Biochemist: Which surface of the target, a glutamine-hydrolyzing GMP synthase from Pseudomonadota, does this 78-residue minibinder cover?

Target: MTGSWAMVTDRLAWSEKTAAWIRSAMAVEMPLFGICYGHQLMADALGGEVAYHPAGRETGCKAITLSAAGRTDPLLSDRPAHFPAHLSHLQTVVRLPPDATVLAASAHDPHQIVRYTRHALSTQFHPEFTPEIARSLIHYRDEVLRREGIDPRQLLDQVEACPVAAEY

Starting binder: MSEEEKKERLLRTFLRSILKLAKKVIKASGLGRSVKIAVISDDGMFRFILEVSGEEIASMTDDEWVEARRKRNRKFLQ

Computed backbone of the complex, before any changes:
Amino acid sequence: MTGSWAMVTDRLAWSEKTAAWIRSAMAVEMPLFGICYGHQLMADALGGEVAYHPAGRETGCKAITLSAAGRTDPLLSDRPAHFPAHLSHLQTVVRLPPDATVLAASAHDPHQIVRYTRHALSTQFHPEFTPEIARSLIHYRDEVLRREGIDPRQLLDQVEACPVAAEY
Amino acid sequence: MSEEEKKERLLRTFLRSILKLAKKVIKASGLGRSVKIAVISDDGMFRFILEVSGEEIASMTDDEWVEARRKRNRKFLQ
């Protein structure tokens, strides 16, 4: 198995094709949930803007805080207002599409959960990550993390105790 | 454990997490009994767009759903 990390601003052919698909799916009110790259691509496809975060990479287990809208959102209303989540991203949504609502933020990124319609939302954090998945990615990215001055062992310790947000 | 066995285990773990998320989204949608949800995830290895039907998940156990999707997605891991 092979793969590489892509950025939304790279405008790769498969990414632009997926953005077009997102616009079509939204036109027919298909329920959509985007995660990490999918969050950024959904925002981009719907008229928002993605760029590198000026403070750099957000990675590890970080605190997420629901907004007032997030605390009353049908998906999130029975969730704690403050919870830890798995994060790993360089880019961020710097400008939301029209009519989007912010449901959560971290200290690093003000757009951790965004709702676009009744049926479509996205998260920058990874609600699907388990410690096992997070460990696998940290091992896969060992050299990149070290070049950025990030100790993979500290991240491994941090993610071991990080809950699976999808289980909330 | 072989590398292929590790990948299969990770795929099952990922699919279980996605299914849990999809159930919450379907329940919260308010459209009721049968909706399609596309989950977009980029984990750095592959790009997944997974359609989760409320009708489909009501007709099978979590383990059945995971195995059906794992078999369907094995080609994309290779």

Structural biologist: The binder's first helix runs from the target's E132 and I133, past E128, to hydrophobic F33 and L75. Its first strand pairs with the target strand at F33, and its second meets the target's W14 and W21. All structures and binding outcomes here come from computational prediction, without measurement. Each variant is compared with the reference, the best design so far, and its changes carry forward only if it does better.

Biochemist: If the L31I variant were built, would it beat the starting binder?

Structural biologist: Probably not; they are predicted to be even. Either side chain at this loop position rests against the target's H119.

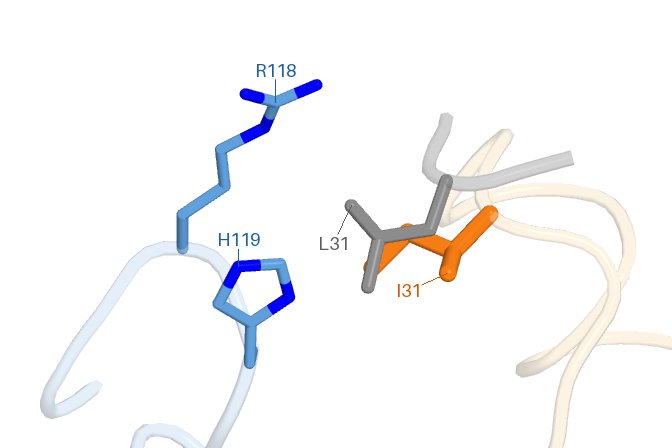
L31I beside target R118 and H119, with the old side chain gray, the new one orange and target residues blue. Only one of the repeated predictions is pictured each time, with dashes for its possible hydrogen bonds; the text counts only contacts that most of the models share.

Biochemist: Do R9K, D42I and L77M tighten or loosen the modelled complex?

Structural biologist: Neither. I42 gains hydrophobic contact with the target's W14 and Y37, while K9 loses arginine's salt bridge to target E132, so the effects may cancel. Position 77 makes no lasting contact either way.

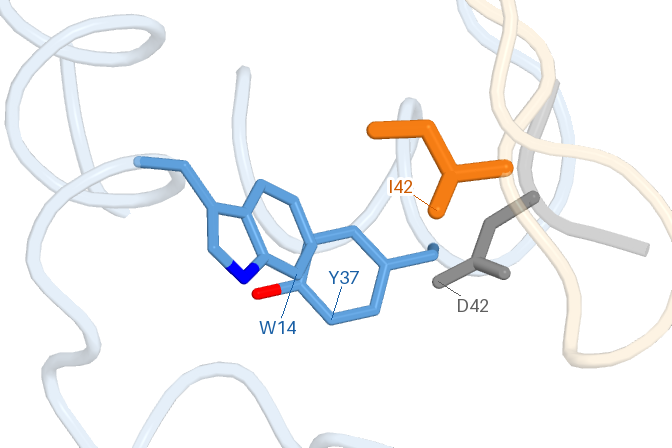
D42I with target W14 and Y37.

Biochemist: Is binding worse or better with T13V, K24V and L77V?

Structural biologist: Worse, by prediction. Valine side chains cannot form hydrogen bonds, so those from T13 to target E132 and from K24 to the target's Y168 backbone disappear. Either loss could matter; position 77 remains uninvolved.

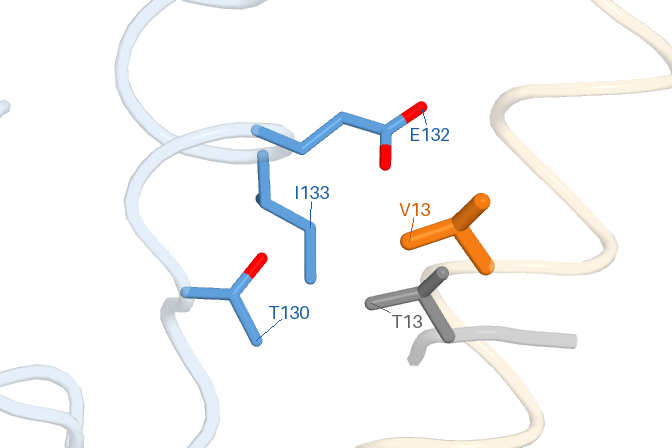
T13V with target T130, E132 and I133.

Biochemist: Does the variant with K24S and R47K outperform the reference?

Structural biologist: No, it is predicted to underperform. S24 hydrogen-bonds to target R79 in place of Y168, and K47 loses arginine's contact with target W14. Lysine may cover that ring less well than arginine's flat end does.

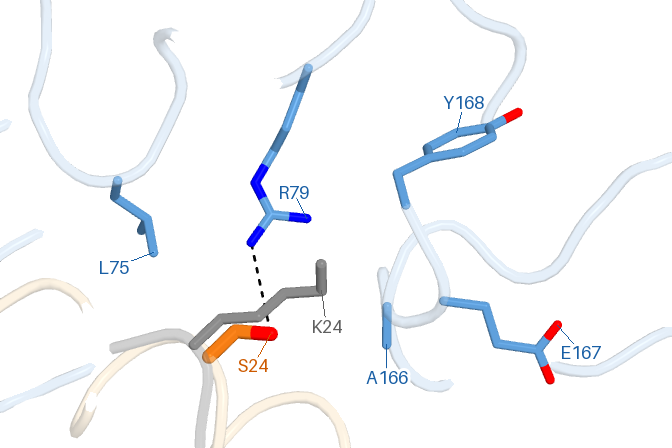
K24S with target R79, A166 and Y168.

Biochemist: Would a binder built with L10E, L21K and R47I beat the reference?

Structural biologist: Probably not; it is expected to fall far short. The model cannot place it reliably, so its contacts are unknown. L10 lies against target I133 and L21 against target F33 in the reference, and putting charges on such hydrophobic spots is plausibly costly.

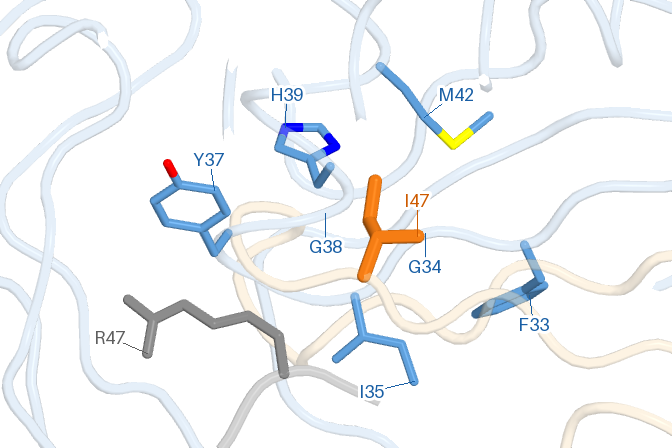
R47I, with the variant laid onto the reference pose, near target I35, Y37 and M42.

Biochemist: In the model, does L21I tighten or loosen the complex?

Structural biologist: Neither. I21 stays on target F33 and adds P127, E128 and A166, while binder K24 stops packing against target Y168. The wider contact brings no net advantage.

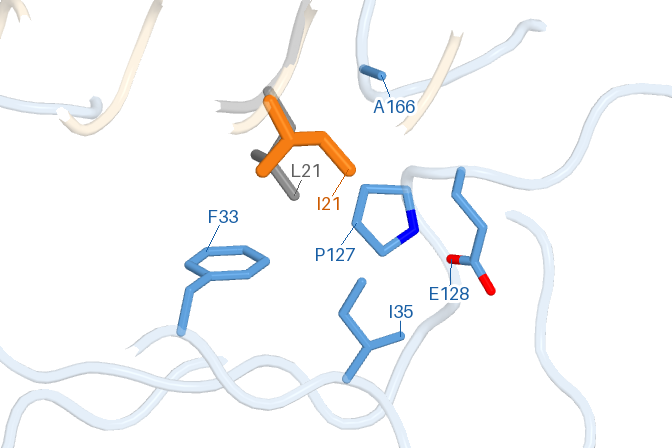
L21I with target F33, P127, E128 and A166.

Biochemist: Is binding worse or better with S29W?

Structural biologist: Far better, the model predicts, and this becomes the reference. Serine only grazes the target's R118 and H119. Tryptophan spreads across target P31, L32, H119, A120 and L121, and its backbone hydrogen-bonds to H119. The large ring probably buries a mostly hydrophobic patch that serine leaves open.

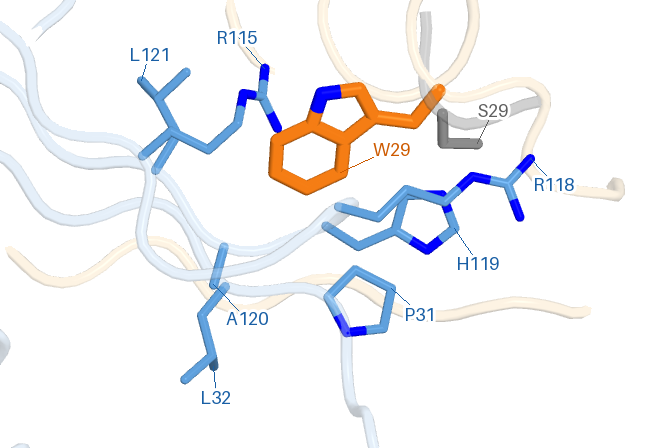
S29W with target P31, L32, H119, A120 and L121.

Biochemist: Does the variant with K24R, I40Y and F46L outperform this reference?

Structural biologist: No, it underperforms in the prediction, and the pose shifts. Y40 reaches target W14 and Y37 but loses isoleucine's backbone hydrogen bonds to target F33 and I35, suggesting that its bulk disturbs strand pairing. R24 gains a salt bridge to target D78 but sits near positively charged R79. Position 46 has no stable contact.

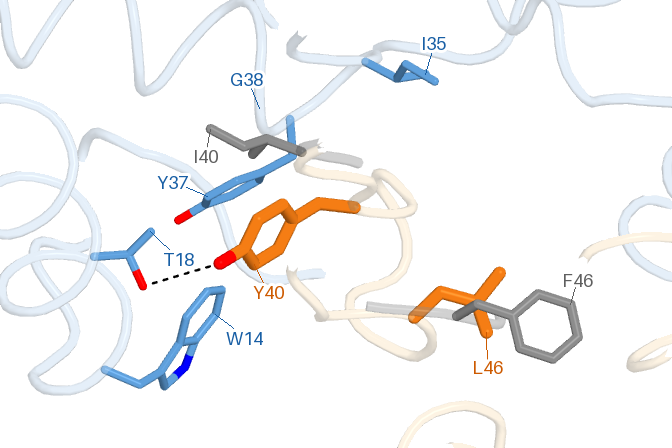
I40Y and F46L, with the old binder laid onto the new pose, near target W14, T18 and Y37.

Biochemist: If built with K24Y and A38Y, would the binder beat the reference?

Structural biologist: Probably not; it is predicted to fall short. Y38 preserves strand pairing and adds contact with target M30 and L32. However, Y24 leaves the target's A166 to Y168 stretch for L75, and binder W29 loses its hydrogen bond to target H119. Either change could be responsible.

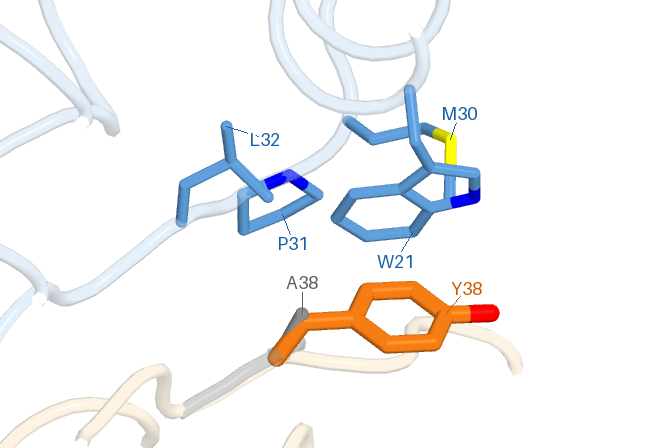
A38Y with target W21, M30, P31 and L32.

Biochemist: Do L10I and W29L tighten or loosen the computed complex?

Structural biologist: They loosen it in the model. L29 merely brushes target R115 and R118, vacating the patch that tryptophan covers. That probably dominates, given the S29W result, although I10 also loses target I133 and S136.

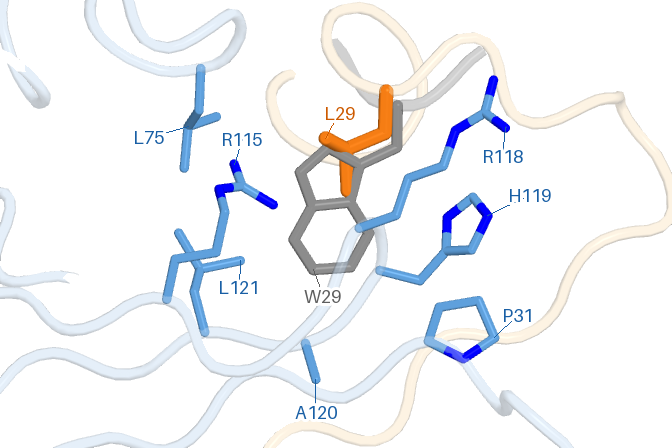
W29L with target P31, R115, R118, H119 and L121.

Biochemist: Is binding worse or better with L21V, V35L and A38V?

Structural biologist: Neither; predicted binding is unchanged. V21 retains target F33 and P127, L35 adds target L32, and V38 pairs with the backbone of target F33 and I35 instead of P31 and F33. These modest hydrophobic swaps seem tolerated together.

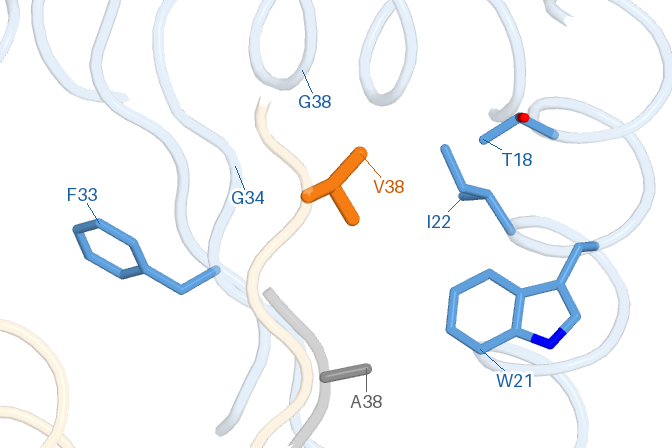
A38V, with the old binder laid onto the new pose, near target W21, F33 and G38.

Biochemist: Does the G44E variant outperform the reference?

Structural biologist: No, they are predicted to perform alike. Glycine hardly reaches the target, whereas glutamate contacts its S4 and W5 and forms a salt bridge with its R141. The contacts don't explain the lack of gain.

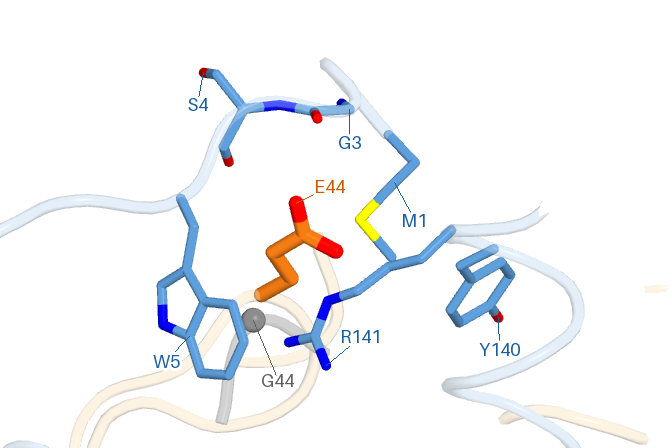
G44E with target S4, W5 and R141.

Biochemist: Would a binder made with S17D and F46L beat the reference?

Structural biologist: Probably not; the prediction is far worse, with a shifted pose. S17 hydrogen-bonds to the backbone of target E128. Aspartate loses that bond and sets a negative charge beside the glutamate, a likely cause. Position 46 stays off the interface, but both variants containing F46L shift, so it may contribute.

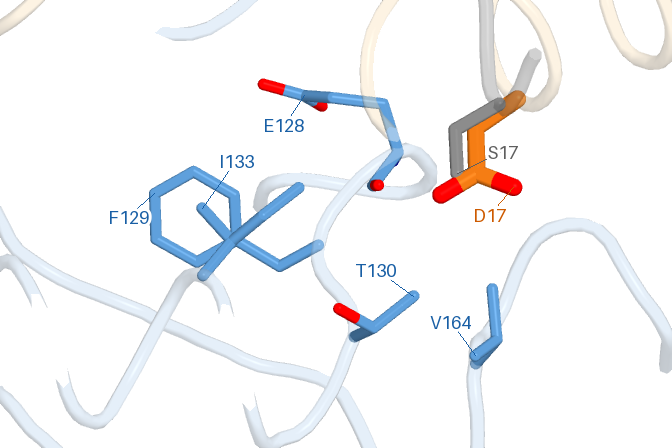
S17D with target E128, F129 and T130.

Biochemist: Does A28T tighten or loosen the modelled complex?

Structural biologist: Neither. Threonine keeps alanine's contact with target L75 and adds P74, while some contacts elsewhere lapse. There appears to be room for a slightly larger side chain.

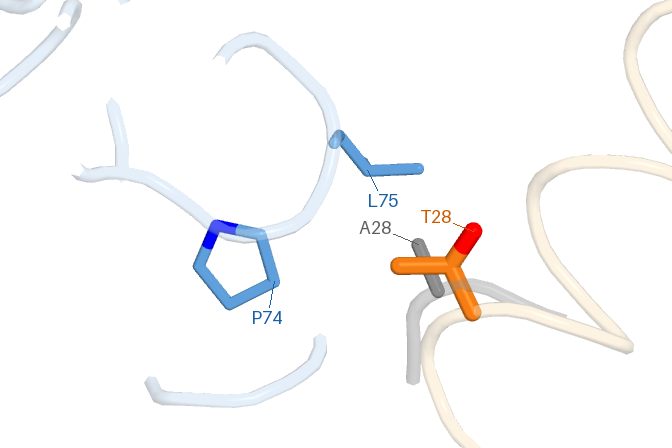
A28T with target P74 and L75.

Biochemist: Is binding worse or better with K7Q, L21F and I49V?

Structural biologist: Worse, as computed. F21 adds target I35 and A166, but binder L10 and T13 lose contacts with target E132, perhaps because the ring nudges the helix. The shorter V49 loses target T18, and position 7 is peripheral throughout.

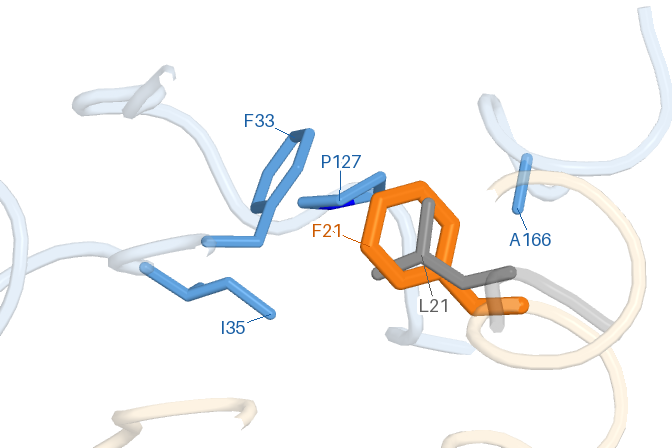
L21F with target F33, I35, P127 and A166.

Biochemist: Does the variant with S41T and G44E outperform the reference?

Structural biologist: Yes, it is predicted to, and it becomes the reference. Threonine, with its extra methyl group, packs against target I35, which serine only skims. E44 again pairs with target R141. Since G44E alone is neutral, T41 seems to make the difference, by itself or together with E44.

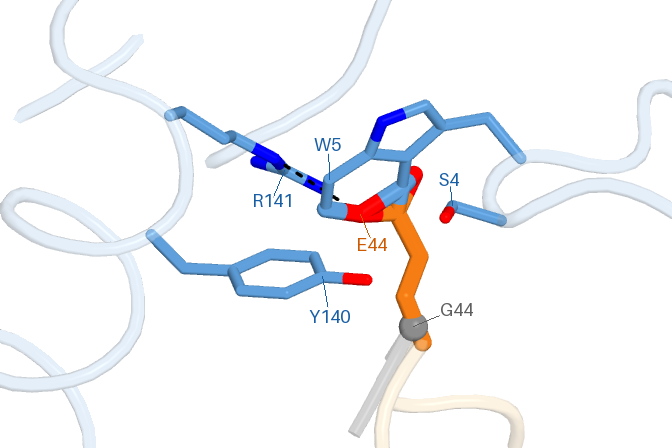
G44E with target W5, Y140 and R141.

Biochemist: Assuming the I49F variant were built, would it beat that reference?

Structural biologist: Probably not; weaker binding is expected. Both side chains touch target T18 and W21, but binder I40 now loses target W21 and M42, and binder A38 loses target M30. The ring may crowd the neighbouring strand.

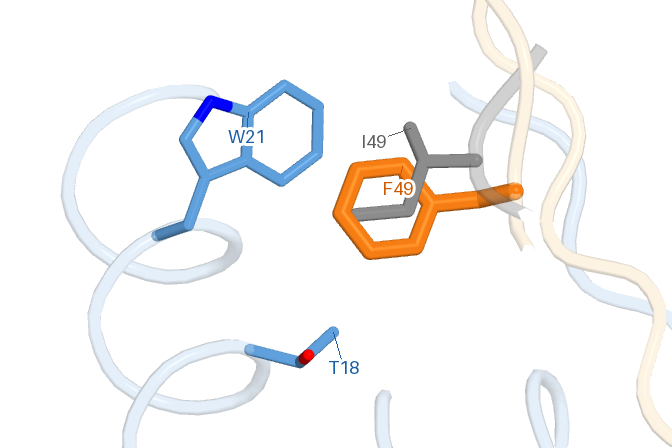
I49F with target T18 and W21.

Biochemist: Do F14R, V25I and F76M tighten or loosen the complex?

Structural biologist: They tighten the modelled complex, and all three carry forward. R14 contacts target I133, whereas phenylalanine lies on E128. I25 offers a larger hydrophobic group to the same target F33 and L75, which may improve the fit, and position 76 stays out of contact. Binder L10 and T13 lose some packing, and no single change can be credited.

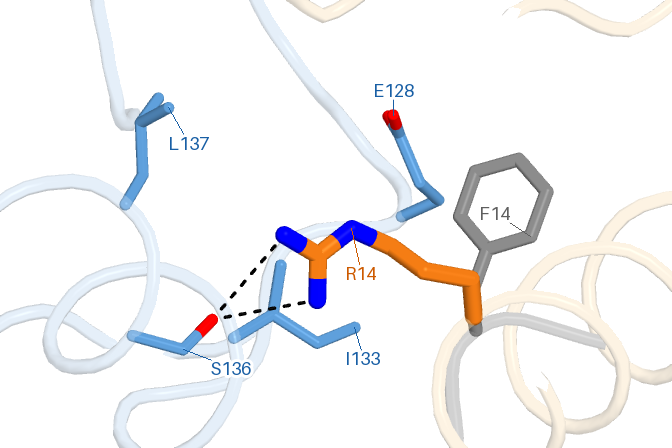
F14R with target E128, I133, S136 and L137.

Biochemist: Which design is best overall?

Structural biologist: The one carrying F14R, V25I, S29W, S41T, G44E and F76M, which is predicted to bind far better than the start, with a confidently modelled interface.

Its sequence: MSEEEKKERLLRTRLRSILKLAKKIIKAWGLGRSVKIAVITDDEMFRFILEVSGEEIASMTDDEWVEARRKRNRKMLQ

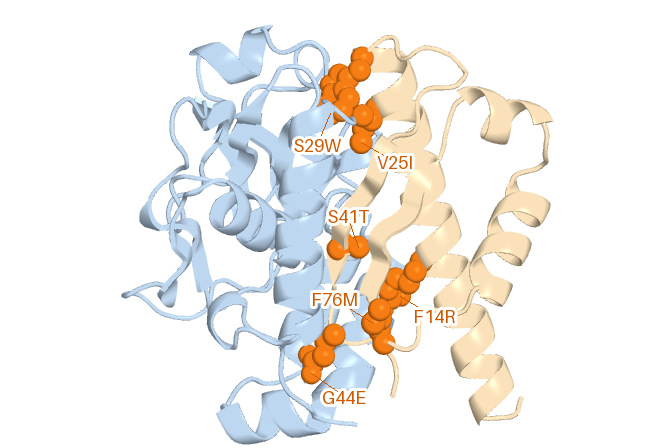
The final complex, with the target pale blue, the binder pale orange and side chains that differ from the start as orange spheres.

Biochemist: So what does this target want from a binder?

Structural biologist: The predictions most clearly favor tryptophan at binder position 29, covering target P31, H119 and L121. They also favor backbone pairing from binder positions 38 and 40 to target P31, F33 and I35, with threonine at 41, here accompanied by glutamate at 44 facing target R141. Aliphatic side chains suit binder positions 21 and 25 near target F33, and isoleucine suits 40 and 49 near target W21. Binder position 17 appears to need a small, neutral hydrogen-bonding side chain.

They disfavor phenylalanine at binder position 49. Less certainly, because these changes come in groups, they argue against charges at 10, 17 and 21, aromatic rings at 21 and 40, and replacing the binder's K24 or R47.